Student: The target is the Ig-like C2-type domain of human Cell adhesion molecule-related/down-regulated by oncogenes.

Target sequence: PYFTSEPLSAVQKLGGPVVLHCSAQPVTTRISWLHNGKTLDGNLEHVKIHQGTLTILSLNSSLLGYYQCLANNSIGAIVSGPATVS

Starting minibinder: SSSFREFIRIFEILLRRAGEGGDPDEAIEEFAEFARRRGVFFSPSGLEKLKEYAAAGDAEKARRFLEEFFS

Predicted complex (target, then binder):
């Protein structure tokens, strides 16, 4: 797989929304997200992950840091450059 | 140059060392570490294929495998 769009860094006040985008080819590639190097759980309060879009509904201090998109198939994965949320 | 060409060059170096009396599995683990530092992670099945090609000395199959993965 390869990235066609990687996430961009964002600056946001606590309590504000953040949206990070990622896209990869081929379209069958699965997209997931890392926060500070760890798999980001899509079931966290205020966090929604849908395909290539990570949405933070209300930013808090635990959600600051760097985010990376991970694009994978059965053979392996690639990770994007980091995007900082500060 | 692209990440693909650098990956092929490193793999070929490690494969040559394995053919000169080295351990093919150690060569693939070293290659996997190089890949991880560059943001590339092979699945267990992907690593098994690379180990298979390294043990057979099949540089052409390994090259095609990596080429297809990056395309």

All structures and binding outcomes here are computed predictions, not measurements.

Does the binder substitution F70Q increase binding, decrease it or leave it unchanged?

Tutor: Predicted binding decreases. F70, in the binder's fourth helix, only grazes target P1 and Y2, yet with glutamine the binder cannot be placed reliably. Such light contacts do not explain the loss.

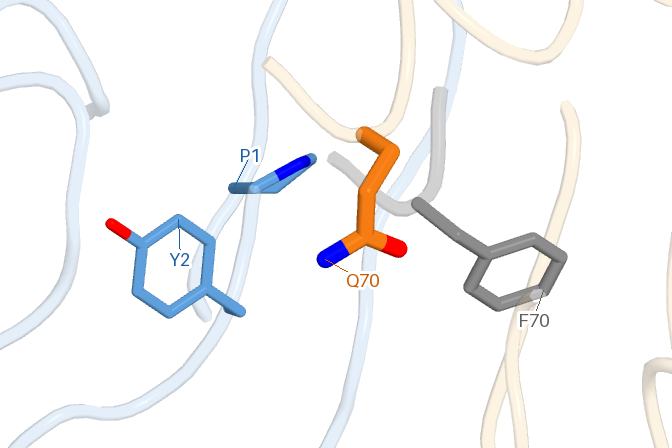
F70Q beside target P1 and Y2, with the old side chain gray, the new one orange and target residues blue. The close-ups each come from a single predicted structure, whose polar contacts are dashed; the text counts only contacts that most of the models share.

Student: Is the candidate with F41T and F69T an improvement over the baseline, our best design so far?

Tutor: No, it's a large predicted step backward. In the binder's strand, F41 forms a backbone hydrogen bond with target A77 and rests against V79. In its fourth helix, F69 covers target P1, I75, G76 and I78. The candidate has no dependable pose, perhaps because threonines offer much less nonpolar surface, but neither substitution can be blamed alone.

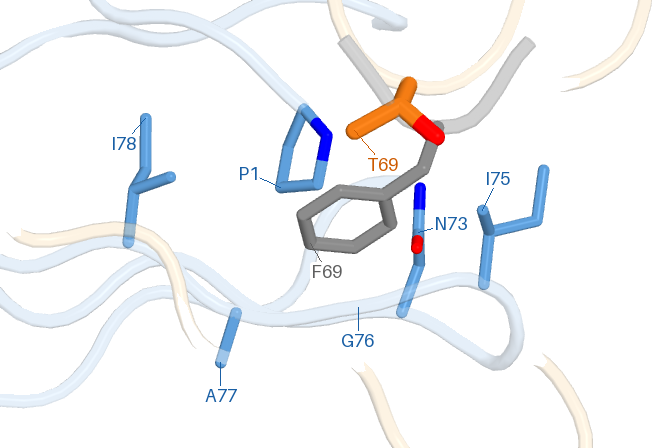
F69T with target P1, N73, I75, G76, A77 and I78.

Student: Does F70L leave binding intact?

Tutor: No, it impairs predicted binding. The light touch on target P1 and Y2 gives way to an uncertain placement. Since both leucine and glutamine fall short, phenylalanine's size or shape may matter beyond its hydrophobicity.

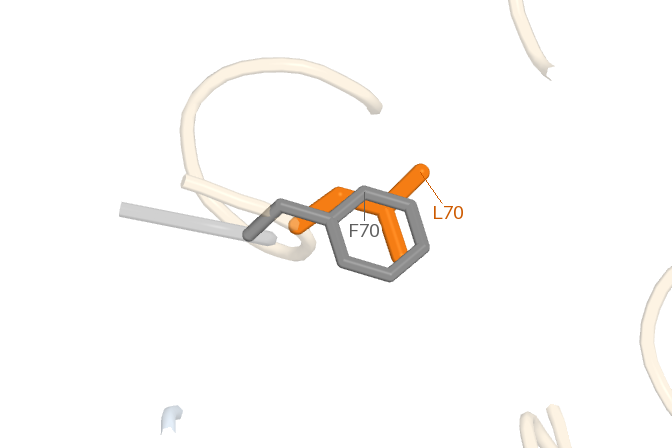
F70L, with no target residue close enough to be drawn.

Student: How would you classify the effect of V40N with S45K?

Tutor: Predicted binding is greatly decreased. V40, in the binder's strand, brushes target A77 and I78, while S45, in its third helix, hydrogen-bonds to the backbone of target S74. No reliable complex emerges, so the new contacts are unknown, and either substitution could be responsible.

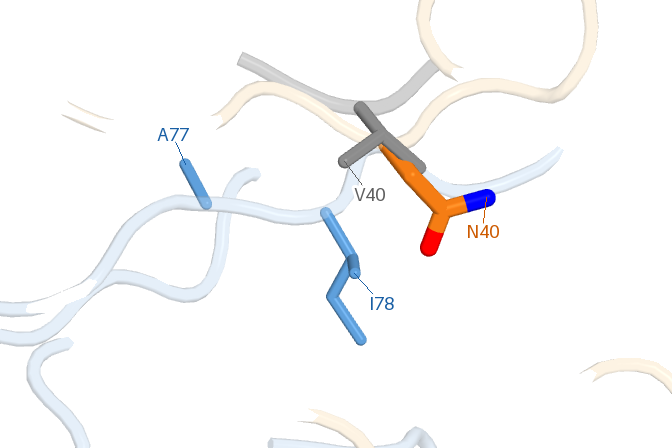
V40N with target A77 and I78.

Student: Is F41W with F70D an improvement?

Tutor: No, it's a predicted step backward, with no trustworthy pose. Tryptophan adds bulk where the binder meets target A77 and V79, and aspartate puts a charge in place of the ring near target P1 and Y2. Position 70 has already proved sensitive, so this says little about tryptophan itself.

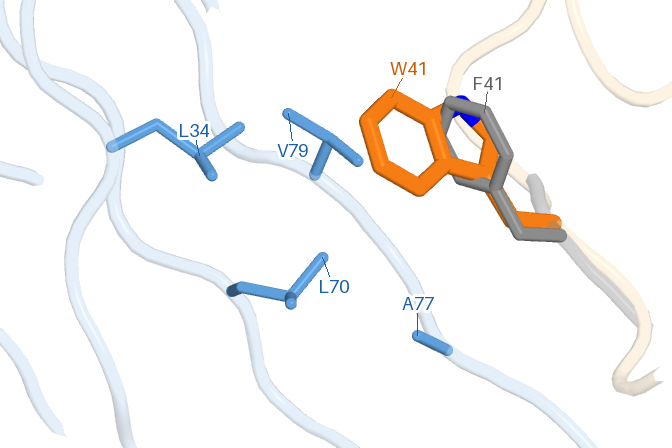
F41W with target L34, L70, A77 and V79.

Student: Does S43L leave binding intact?

Tutor: Yes, predicted binding is essentially untouched. In a binder loop, S43 hydrogen-bonds to the backbone of target S74 and I75. Leucine gives up those side-chain bonds but lies against both residues and keeps the backbone-to-backbone bond with I75. Packing plausibly makes up for the lost hydroxyl. The starting design remains the baseline.

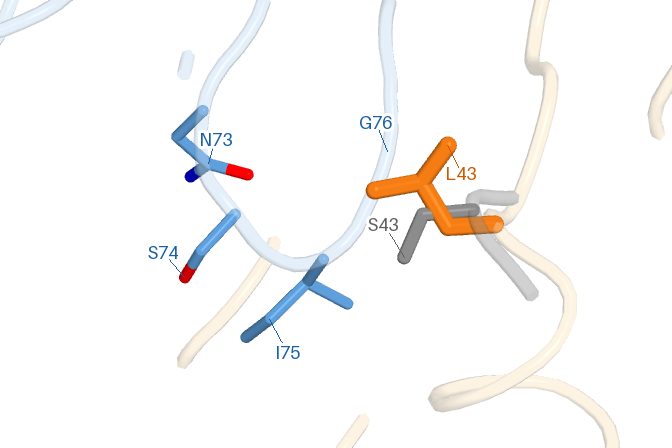
S43L with target N73, S74, I75 and G76.

Student: Do F41L and S43D together raise binding, lower it or leave it unchanged?

Tutor: They lower predicted binding, and the binder's placement becomes uncertain. Leucine may fit target V79 less well than phenylalanine, or aspartate may sit poorly by the backbone of target S74 and I75, since its charged side chain cannot donate a hydrogen bond as serine can.

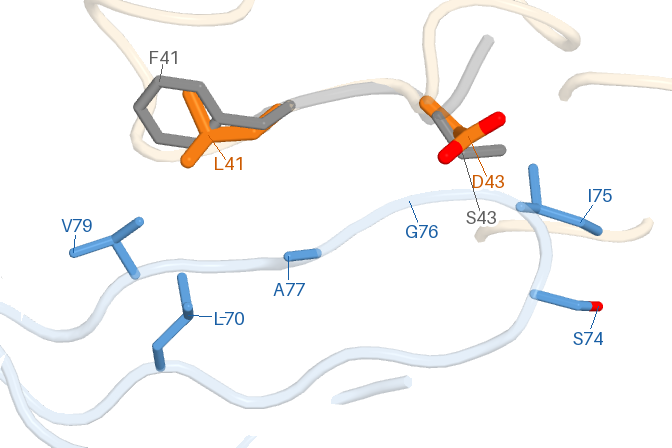
S43D and F41L with target L70, S74, I75, G76, A77 and V79.

Student: Does S43T with F69N improve on the baseline?

Tutor: No, it's a major predicted setback, without a credible pose. Threonine retains a hydroxyl like the one that bonds to target S74 and I75, whereas asparagine removes the ring spanning target P1, I75, G76 and I78. That makes F69N the likelier cause, though it isn't isolated.

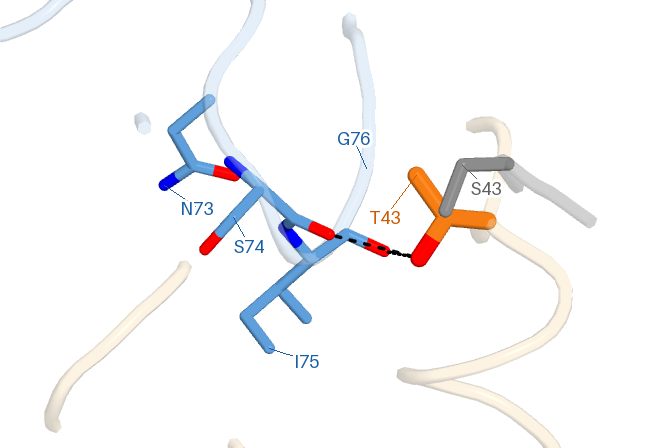
S43T with target N73, S74, I75 and G76.

Student: Does F41N alone preserve binding?

Tutor: No, it impairs predicted binding and leaves the pose unresolved. Asparagine could in principle keep the backbone bond to target A77, so the loss suggests that nonpolar contact with target V79 matters too.

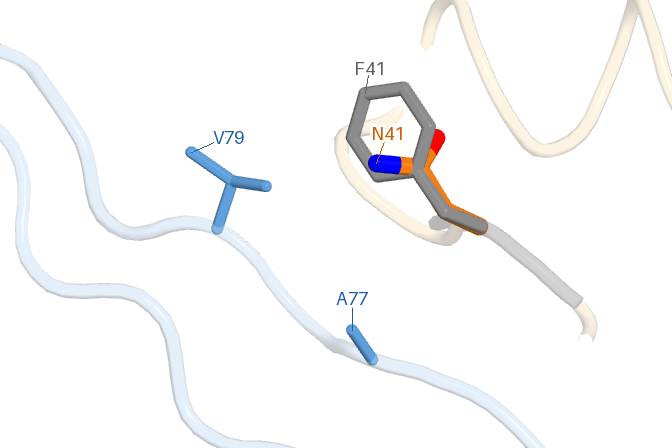
F41N with target A77 and V79.

Student: Is binding increased, decreased or unchanged with S43Y?

Tutor: Predicted binding is increased, and this candidate becomes the baseline. Tyrosine keeps the backbone bond with target I75 and trades serine's side-chain bonds for hydrogen bonds to target N72 and the backbone of N73. It also lies across target S74, I75 and G76, while binder F69 gains contact with target N73. Leucine's packing only broke even, so the advantage may come from combining a broad ring with a far-reaching hydroxyl.

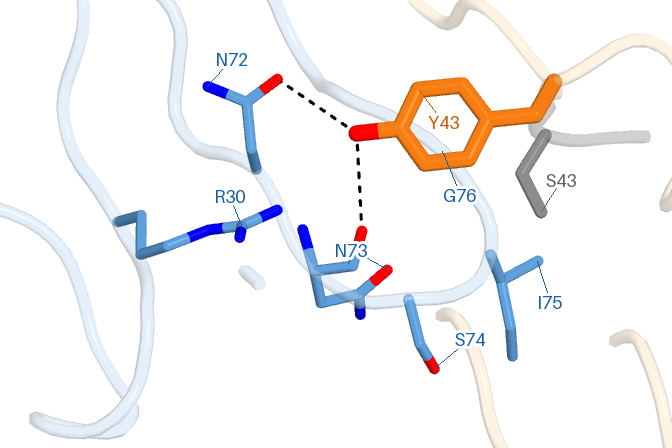
S43Y with target R30, N72, N73, S74, I75 and G76.

Student: Is V40I with F69L an improvement over this new baseline?

Tutor: No, it's a large predicted step backward. Isoleucine, like valine, only skims target A77 and I78. Leucine at 69 still meets target I75 and G76 but loses P1, N73 and I78. That shrunken footprint suggests the ring's breadth matters, although V40I may contribute too.

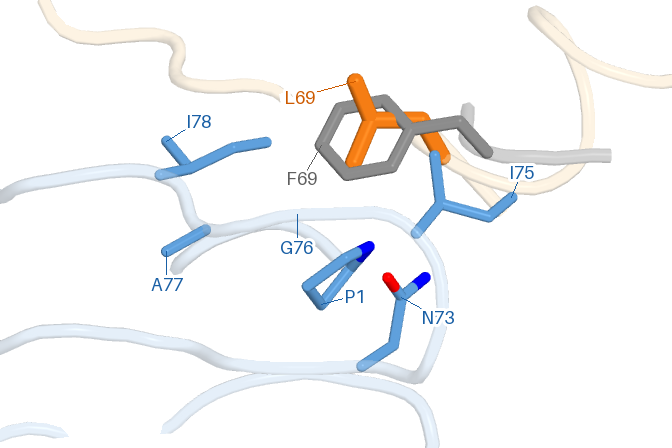
F69L with target P1, N73, I75, G76, A77 and I78.

Student: Do G39H and E68L leave binding intact?

Tutor: Yes, and they improve predicted binding, so both join the baseline. In a binder loop, histidine keeps glycine's backbone bond with target V79. In the fourth helix, leucine touches target I75 as glutamate does, and binder F69 gains a backbone hydrogen bond to target N73. A nonpolar neighbour may suit I75 better than a charged one, but the credit belongs to the pair.

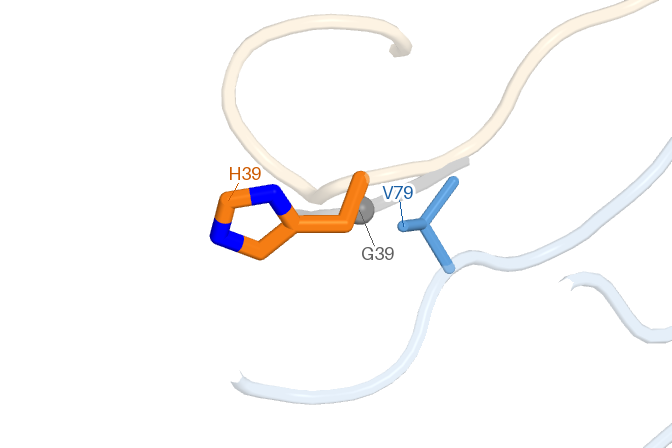
G39H with target V79.

Student: How would you classify F42V with L68I?

Tutor: Predicted binding is sharply decreased. F42 in the binder's strand and L68 in its fourth helix both press against target I75, and the candidate has no reliable pose. Valine is smaller than phenylalanine, and isoleucine branches nearer the backbone than leucine, so either could disturb that packing while remaining hydrophobic.

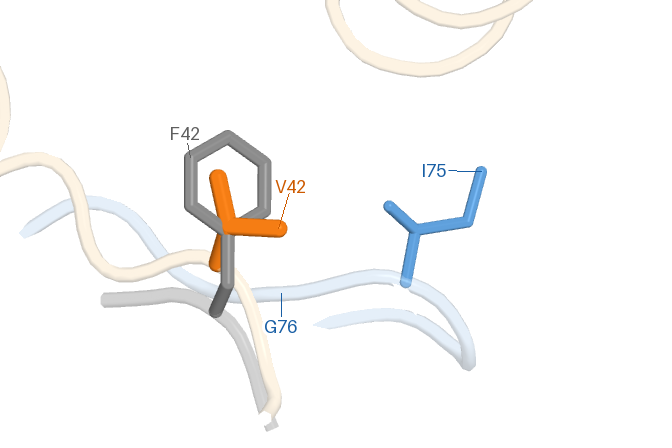
F42V with target I75 and G76.

Student: Is the reversion Y43S an improvement?

Tutor: No, it's a predicted step backward. Serine recovers its bonds to the backbone of target S74 and I75, and binder S45 again bonds to target S74. But tyrosine's bonds to target N72 and N73 vanish, binder F42 and L68 lose target I75, and binder F69 loses its bond to target N73. Tyrosine therefore seems to help seat its neighbours as well.

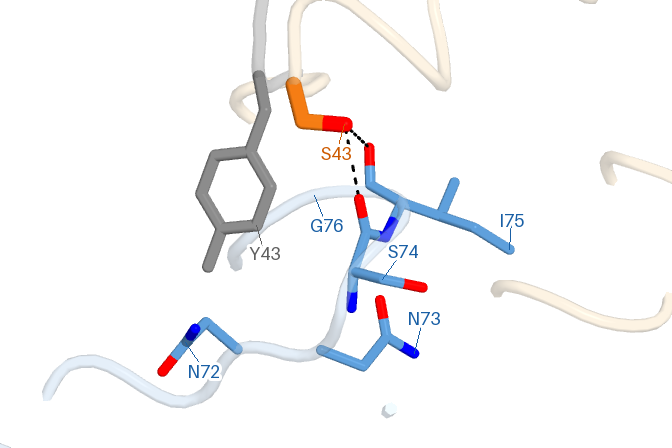
Y43S with target N72, N73, S74, I75 and G76.

Student: Does binding hold up with Y43F and F69N?

Tutor: No, predicted binding is severely impaired. Phenylalanine at 43 contacts target N72 and S74 through A77 but lacks tyrosine's side-chain hydrogen bonds. Asparagine at 69 keeps only target I75 from a broad patch. Binder F42 and L68 also lose that residue. New contacts, from binder V40 to target I78 and binder F70 to target P1 and I75, evidently don't compensate. The hydroxyl's own value remains unsettled, because both positions change.

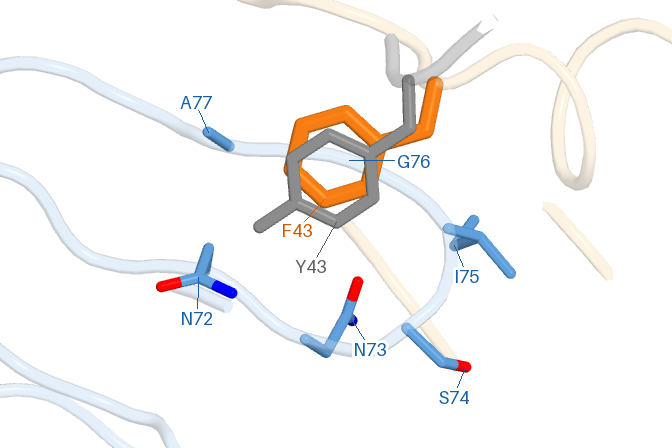
Y43F with target N72, N73, S74, I75, G76 and A77.

Student: Does V40L increase binding, decrease it or leave it unchanged?

Tutor: It greatly decreases predicted binding. Valine scarcely reaches target A77 and I78, whereas leucine settles against I78, so the contacts don't explain the result. Valine's preference for strands might contribute, but an added contact is clearly no guarantee of a gain.

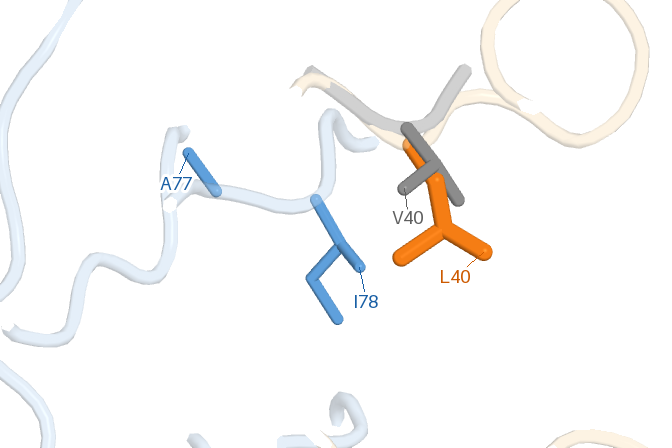
V40L with target A77 and I78.

Student: Is I8V with F41I an improvement over the baseline?

Tutor: Yes, a predicted improvement, and both are carried forward. Position 8, in the binder's first helix, has no lasting target contact before or after. Isoleucine at 41 preserves the backbone bond with target A77 and the contact with V79, and binder H39 now also rests on target V79. Isoleucine is nonpolar and favors strands, which may suit this site, though an indirect effect of I8V is possible.

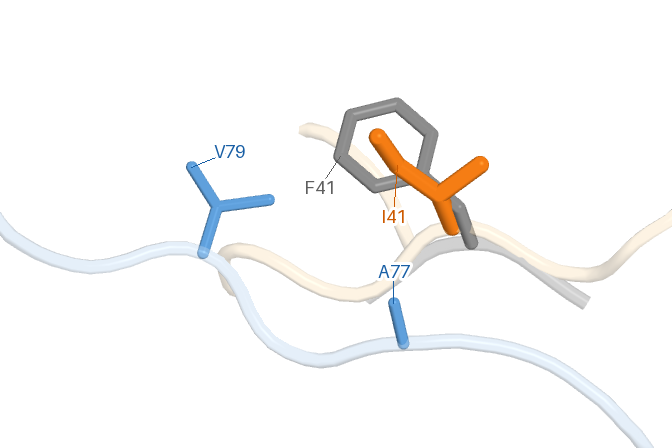
F41I with target A77 and V79.

Student: Do Y53L and F65L leave binding intact?

Tutor: No, they impair predicted binding. Position 53, in the binder's third helix, makes no steady target contact with either side chain, and position 65, in the fourth, touches target I75 with both. The contacts offer no explanation, though losing either ring might alter the binder's internal packing.

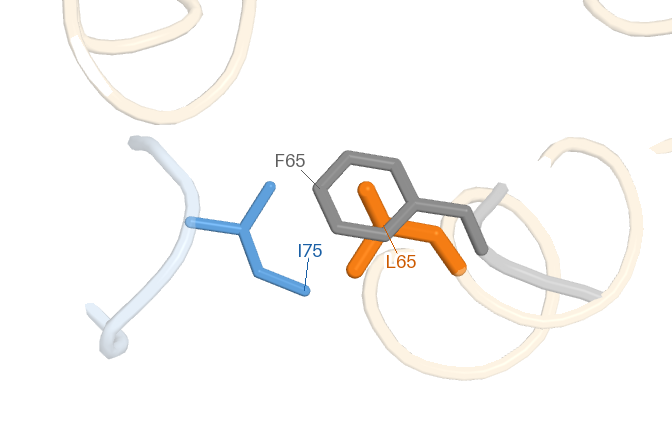
F65L with target I75.

Student: Which design is best overall?

Tutor: The one carrying I8V, G39H, F41I, S43Y and E68L. Its predicted binding is far better than the starting design's, and its interface is modelled with confidence.

Final sequence: SSSFREFVRIFEILLRRAGEGGDPDEAIEEFAEFARRRHVIFYPSGLEKLKEYAAAGDAEKARRFLELFFS

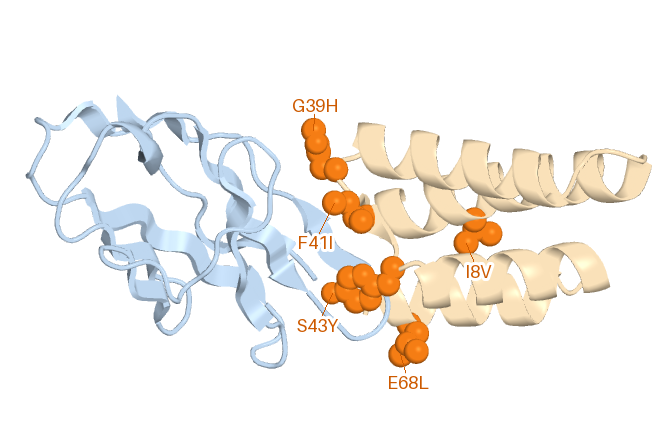
The final complex, with the target pale blue, the binder pale orange and side chains that differ from the start as orange spheres.

Student: So what does this target want from a binder?

Tutor: The predictions favor backbone hydrogen bonds from binder positions 39, 41 and 43 to target V79, A77 and I75, respectively. Along that stretch, they favor histidine at 39 and a nonpolar isoleucine at 41 against target V79, though each comes paired with another substitution. The clearest single gain is tyrosine at 43, which covers target S74 through G76 and hydrogen-bonds to N72 and N73.

They also favor a hydrophobic cluster of binder F42, F65, L68 and F69 around target I75, with the broad ring at 69 reaching on to target P1 and I78. Binder V40 and F70 are best kept despite their slight contacts. The substitutions to avoid are leucine at 40, asparagine at 41, glutamine or leucine at 70 and, judging from paired changes only, smaller side chains at 42, 65 and especially 69.